The target is an SCP domain-containing protein from Streptomyces.

Target sequence: MTSNDLLATAAQRHSADMASRDYFSHTSPDGTDPGDRITAAGYRWSTYGENIAKGQRTPADVMKSWMDSPGHRANILNCSFKEMGIGKQDSGGGPVWTQKFGAR

Starting minibinder: ELSREEFRSIFSELRKEYRNPRPRNLFQAFLLLLESTRYYTHETVDNYIRLFRHLVKEIEDDDDDDSGSGSSVDEED

All structures and binding effects here are computer predictions, not measurements.

Round 1. What do the binder mutations N25→Q, Y48→V and E75→A do together? N25 hydrogen-bonds to the backbone of target I76 and N78 and rests on C79. Y48 lies against target P59 and A60, and E75 makes no lasting contact.

Prediction: Computed binding goes up, and this design becomes the parent, the base for further mutations. Q25 bonds to the backbone of target N78 and F81 and adds packing on M1 and L77, while V48 keeps only A60. The longer amide may suit this target loop, though no mutation is tested alone.

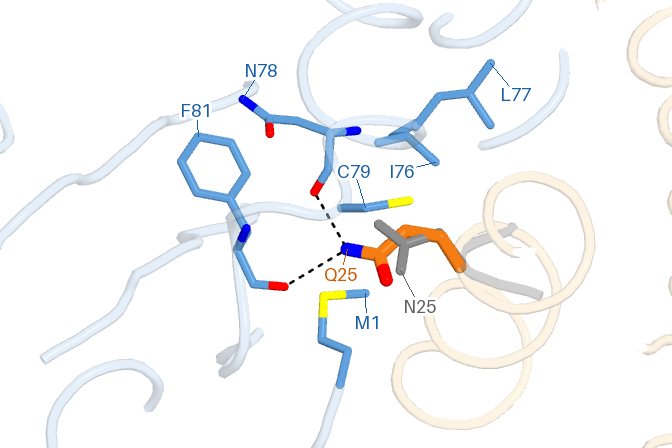
N25→Q near target M1, N78 and F81, with the old side chain gray, the new one orange and target residues blue. Here and below, any dashes link polar atoms that lie close in one sampled model; the text follows the consensus of the predictions, so the two can differ.

Round 2. What follows from A29→H, L33→K and Y39→I? A29 grazes target M63, I76 and M84, among others. L33 sits on target P59, M63, I86 and W97, and Y39 hydrogen-bonds to target K88 and the R57 backbone.

Prediction: Computed binding drops sharply, with no reliable pose. Charge on a hydrophobic patch, crowding at 29 and lost hydrogen bonds could each contribute.

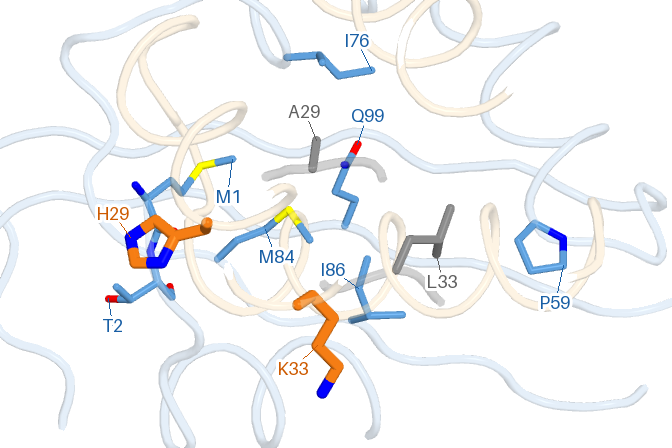
L33→K and A29→H laid onto the parent's pose, near target P59, I76, M84 and I86.

Round 3. How does the parent respond to P21→G, F30→L and L32→Y? P21 brushes target C79, F30 rests on M63, and L32 covers M1, T2, S3 and M84.

Prediction: Computed binding holds steady, and the parent stays. G21 and L30 keep the same partners, and Y32 loses only target M1, suggesting some latitude in side-chain shape.

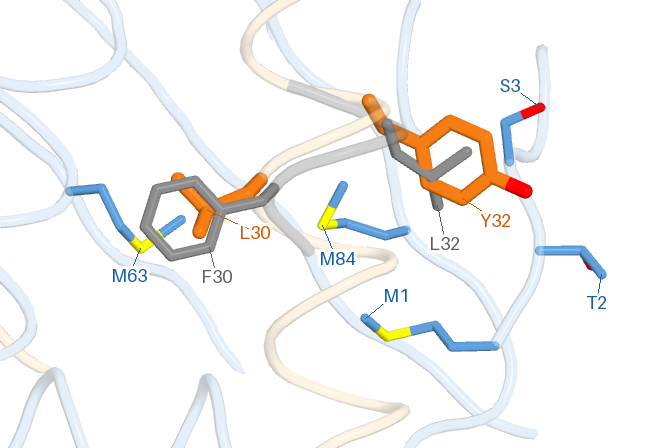
L32→Y and F30→L beside target M1, T2, S3, M63 and M84.

Round 4. What about L26→Y, L32→M and I59→K? L26 touches target M67, L32 the target's first three residues and M84, and I59 target L77.

Prediction: Computed binding goes down steeply, and no dependable pose emerges. Lysine beside a leucine or a bulky ring at 26 may disrupt hydrophobic packing, but the effects cannot be separated.

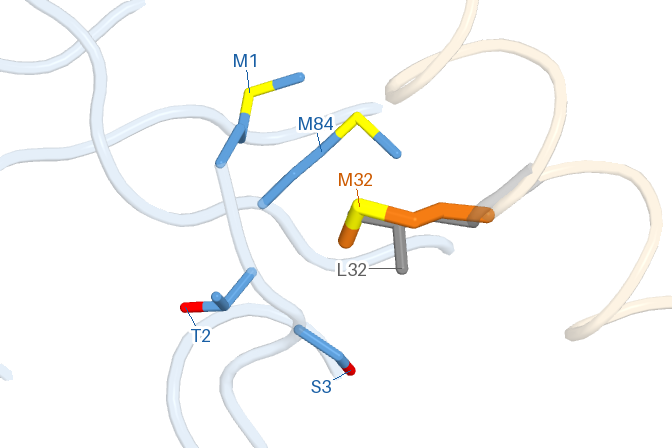
L32→M beside target M1, T2, S3 and M84.

Round 5. Does E76→S matter? This binder loop residue has no stable target partner.

Prediction: Computed binding is essentially unchanged, and the mutation is set aside. S76 also stays clear of the target, probably explaining the indifference.

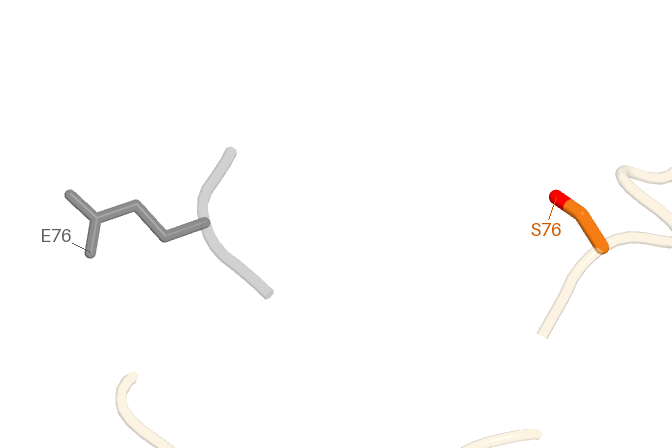
E76→S with the old binder laid onto the new pose and no target residue close enough to draw.

Round 6. What happens with Q25→Y and L32→Y? Q25 bonds to the backbone of target N78 and F81, while L32 lies over target M1, T2, S3 and M84.

Prediction: Computed binding falls a long way. Y25 trades both bonds for one to the target C79 backbone, and Y32 retains only S3 and M84. Since Y32 is tolerated in round 3, losing glutamine's bonds is the likelier cause.

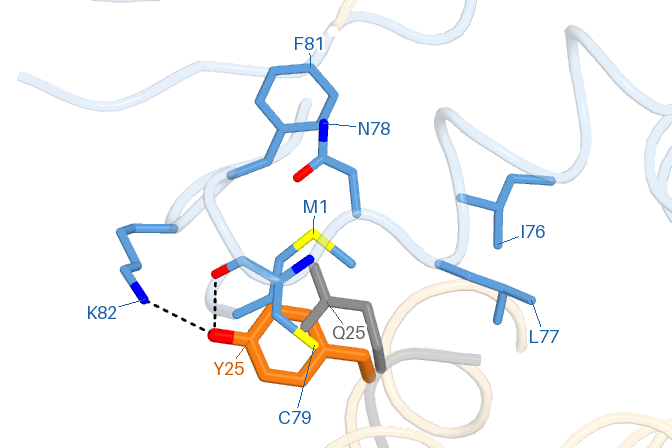
Q25→Y beside target M1, N78, C79 and F81.

Round 7. What does D77→Q do? The binder's last residue has no persistent target contact.

Prediction: Computed binding stays level, so the parent is kept. Q77 touches target Q56 and forms a backbone-to-backbone hydrogen bond with K54, but contacts from a presumably flexible tail may be worth little.

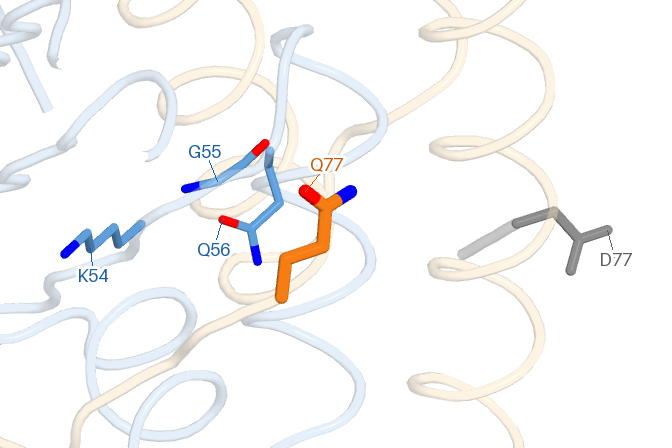
D77→Q near target K54, G55 and Q56, with the old binder laid onto the new pose.

Round 8. And if D77→Q comes with L32→I? D77 is free of the target, while L32 meets target M1, T2, S3 and M84.

Prediction: Computed binding rises, and both mutations enter the parent. I32 keeps the same partners, and Q77 only skims target H26 and E50. Because D77→Q alone is neutral, isoleucine probably supplies the gain, perhaps through a closer fit.

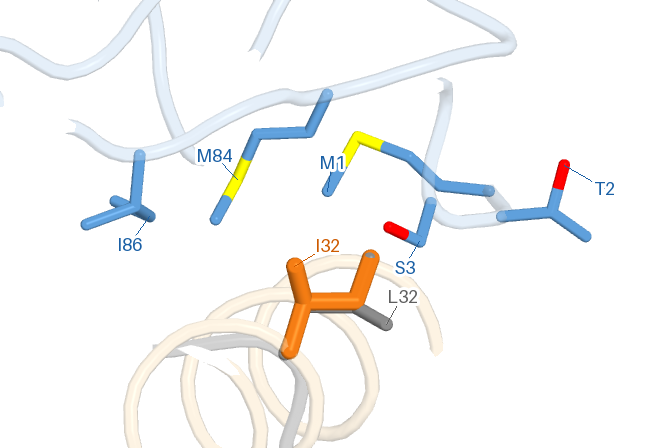
L32→I among target M1, T2, S3, M84 and I86.

Round 9. Where do Q25→L, A29→K and E76→L lead? Q25 holds the backbone of target N78 and F81, A29 nestles against target M84, and E76 has no regular partner.

Prediction: Computed binding goes down heavily. The binder shifts, and L25 cannot make glutamine's side-chain hydrogen bonds. K29 reaches target M1, I76 and F101 and bonds to the N75 and I76 backbone, while L76 remains free. Lysine's length may force the shift despite its added contacts.

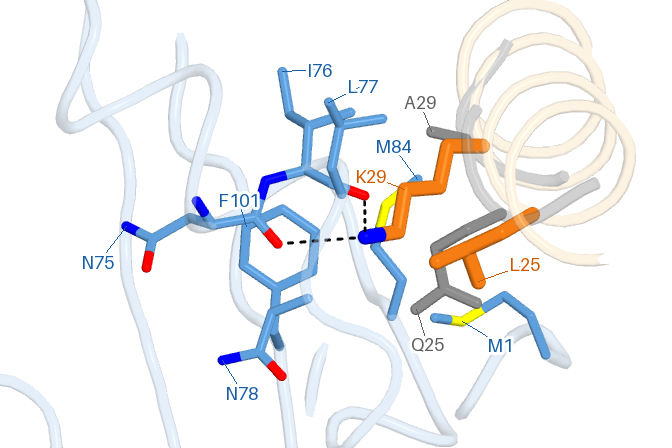
Q25→L and A29→K near target N75, I76, N78, M84 and F101.

Round 10. What is the effect of L33→M, L55→T and Q77→R? L33 contacts target P59, M63, I86 and W97, L55 lies on M67, and Q77 skims H26 and E50.

Prediction: Computed binding declines, and the parent stands. In a shifted pose, M33 adds target W66 and M84, T55 keeps M67, and R77 bonds to the K54 backbone. The contacts do not explain the loss, though threonine is less hydrophobic than leucine and less suited to a helix.

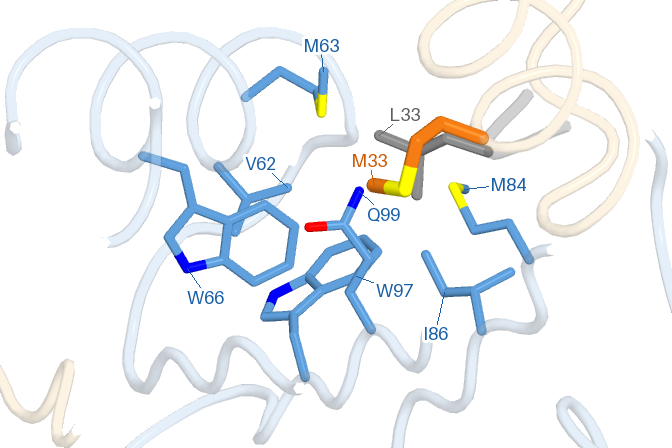
L33→M among target M63, W66, M84, I86 and W97.

Round 11. How does E58→F fare? In the parent, E58 forms a salt bridge with target R73.

Prediction: Computed binding hardly moves, and E58 is retained. The pose shifts and F58 finds no consistent partner, so the salt bridge appears dispensable.

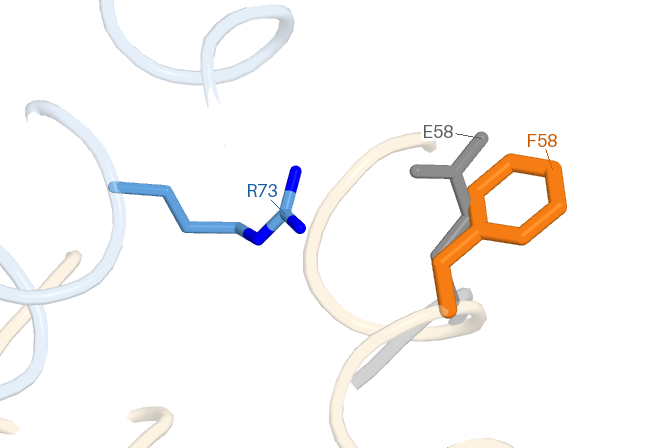
E58→F near target R73.

Round 12. What comes of V48→L, L51→Q and E58→Q? V48 touches target A60, L51 spans A60 and K64, and E58 pairs with R73.

Prediction: Down goes computed binding. L48 keeps target A60, Q51 loses it, and Q58 only brushes R73. As round 11 shows the salt bridge can go, suspicion falls on the polar residue at 51 or the larger one at 48.

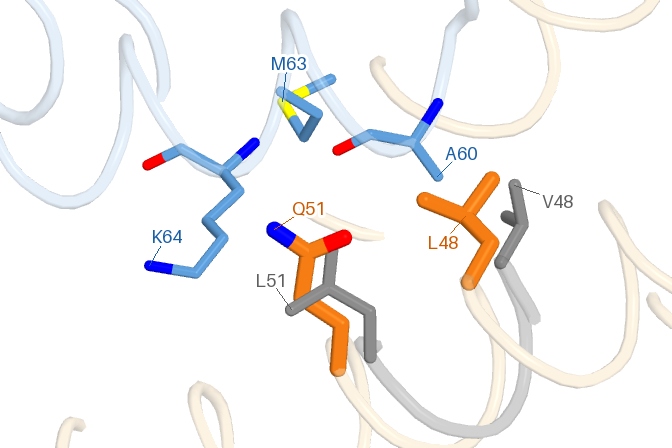
L51→Q and V48→L beside target A60, M63 and K64.

Round 13. What do L26→E, F30→D and L55→F bring? L26 and L55 both contact target M67, and F30 covers M63.

Prediction: Computed binding suffers a large drop, leaving no trustworthy pose. Burying two acids against methionines is probably costly, and the ring at 55 may add crowding.

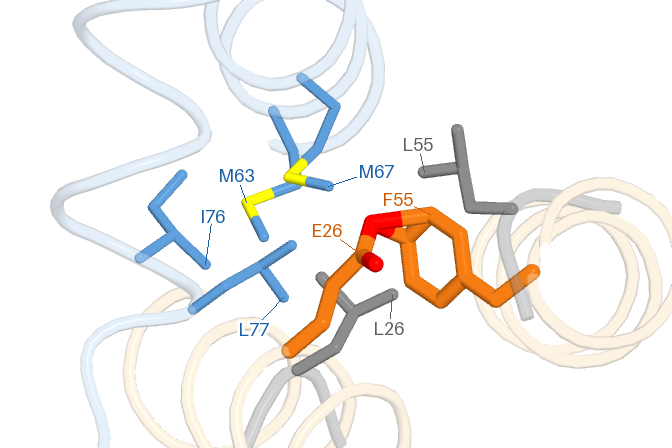
L26→E and L55→F near target M63, M67, I76 and L77.

Round 14. Does E35→L make a difference? E35 lies in the binder's second helix without a steady target contact.

Prediction: Computed binding goes up, giving a new parent. L35 makes no lasting contact either, but the pose shifts: binder T37 gains target P59 and Y39 gains T58, while L33 loses W97, L34 loses P59 and S36 loses I86. Binder E58 now lies near the like-charged target D68. The benefit seems indirect, and these contacts do not clearly explain it.

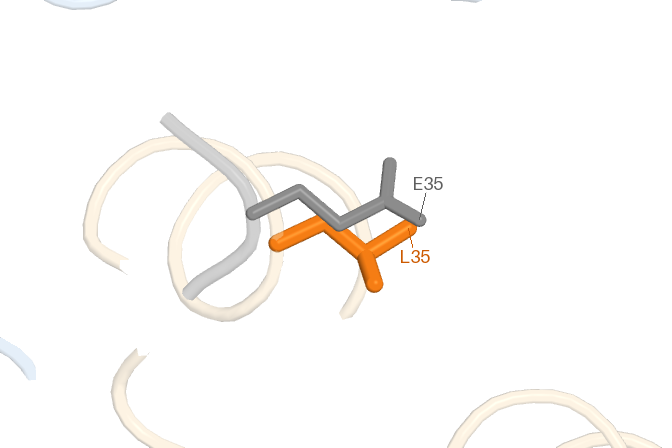
E35→L, with no target residue close enough to draw.

Round 15. What results from L33→S and S36→E? L33 rests on target P59, M63 and I86, and S36 grazes I86.

Prediction: Computed binding plunges. The pose moves, S33 only skims its neighbors, and E36 bonds to target S3 while pressing on I86. The new bond probably cannot repay lost hydrophobic packing and a charge beside isoleucine.

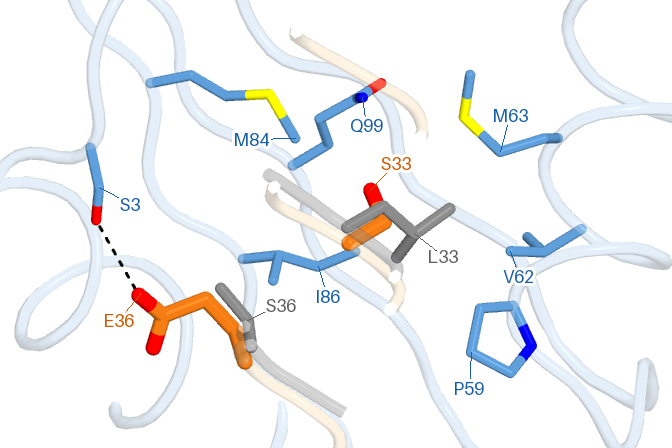
L33→S and S36→E near target S3, P59, M63 and I86.

Round 16. What does Q28→K change? Q28 lies against target M1 and hydrogen-bonds to its backbone.

Prediction: Computed binding goes down, so Q28 stays. K28 still touches target M1 but loses the bond, the likely cause.

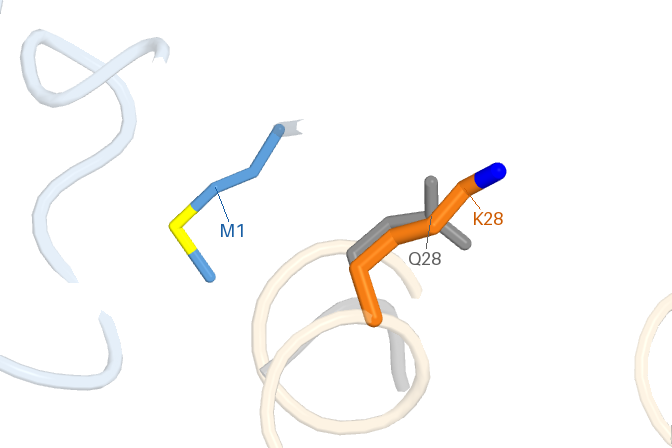
Q28→K beside target M1.

The best design is the parent from round 14. It carries N25→Q, L32→I, E35→L, Y48→V, E75→A and D77→Q, and its predicted binding is far better than the starting design's.

Final sequence: ELSREEFRSIFSELRKEYRNPRPRQLFQAFLILLLSTRYYTHETVDNVIRLFRHLVKEIEDDDDDDSGSGSSVDAEQ

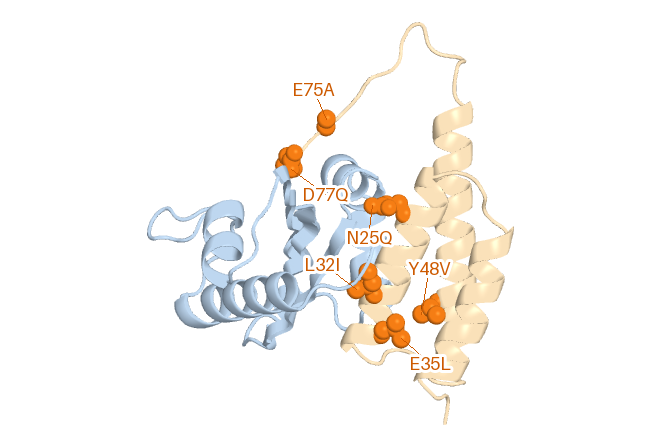
The final complex, with the target pale blue, the binder pale orange and side chains that differ from the start as orange spheres.

For this target, the predictions favor a hydrophobic binder face edged by neutral amides. Binder L33 covers target P59, M63 and I86, and I32 meets M84 and the start of the target chain. Binder F30 covers target M63, where leucine also seems acceptable. Binder L26, L55 and I59 gather around target M67, and L51 spans A60 and K64. Glutamines at binder positions 25 and 28 bond to the target backbone, at N78 and F81 and at M1 respectively. Leucine is favored over glutamate at 35, even without direct contact.

The predictions argue against replacing those glutamines, enlarging binder A29, or putting polar or charged side chains on the hydrophobic face, although most of that evidence comes from combined mutations. Tail contacts and the salt bridge from binder position 58 seem to add little, and extra contacts alone do not ensure better computed binding.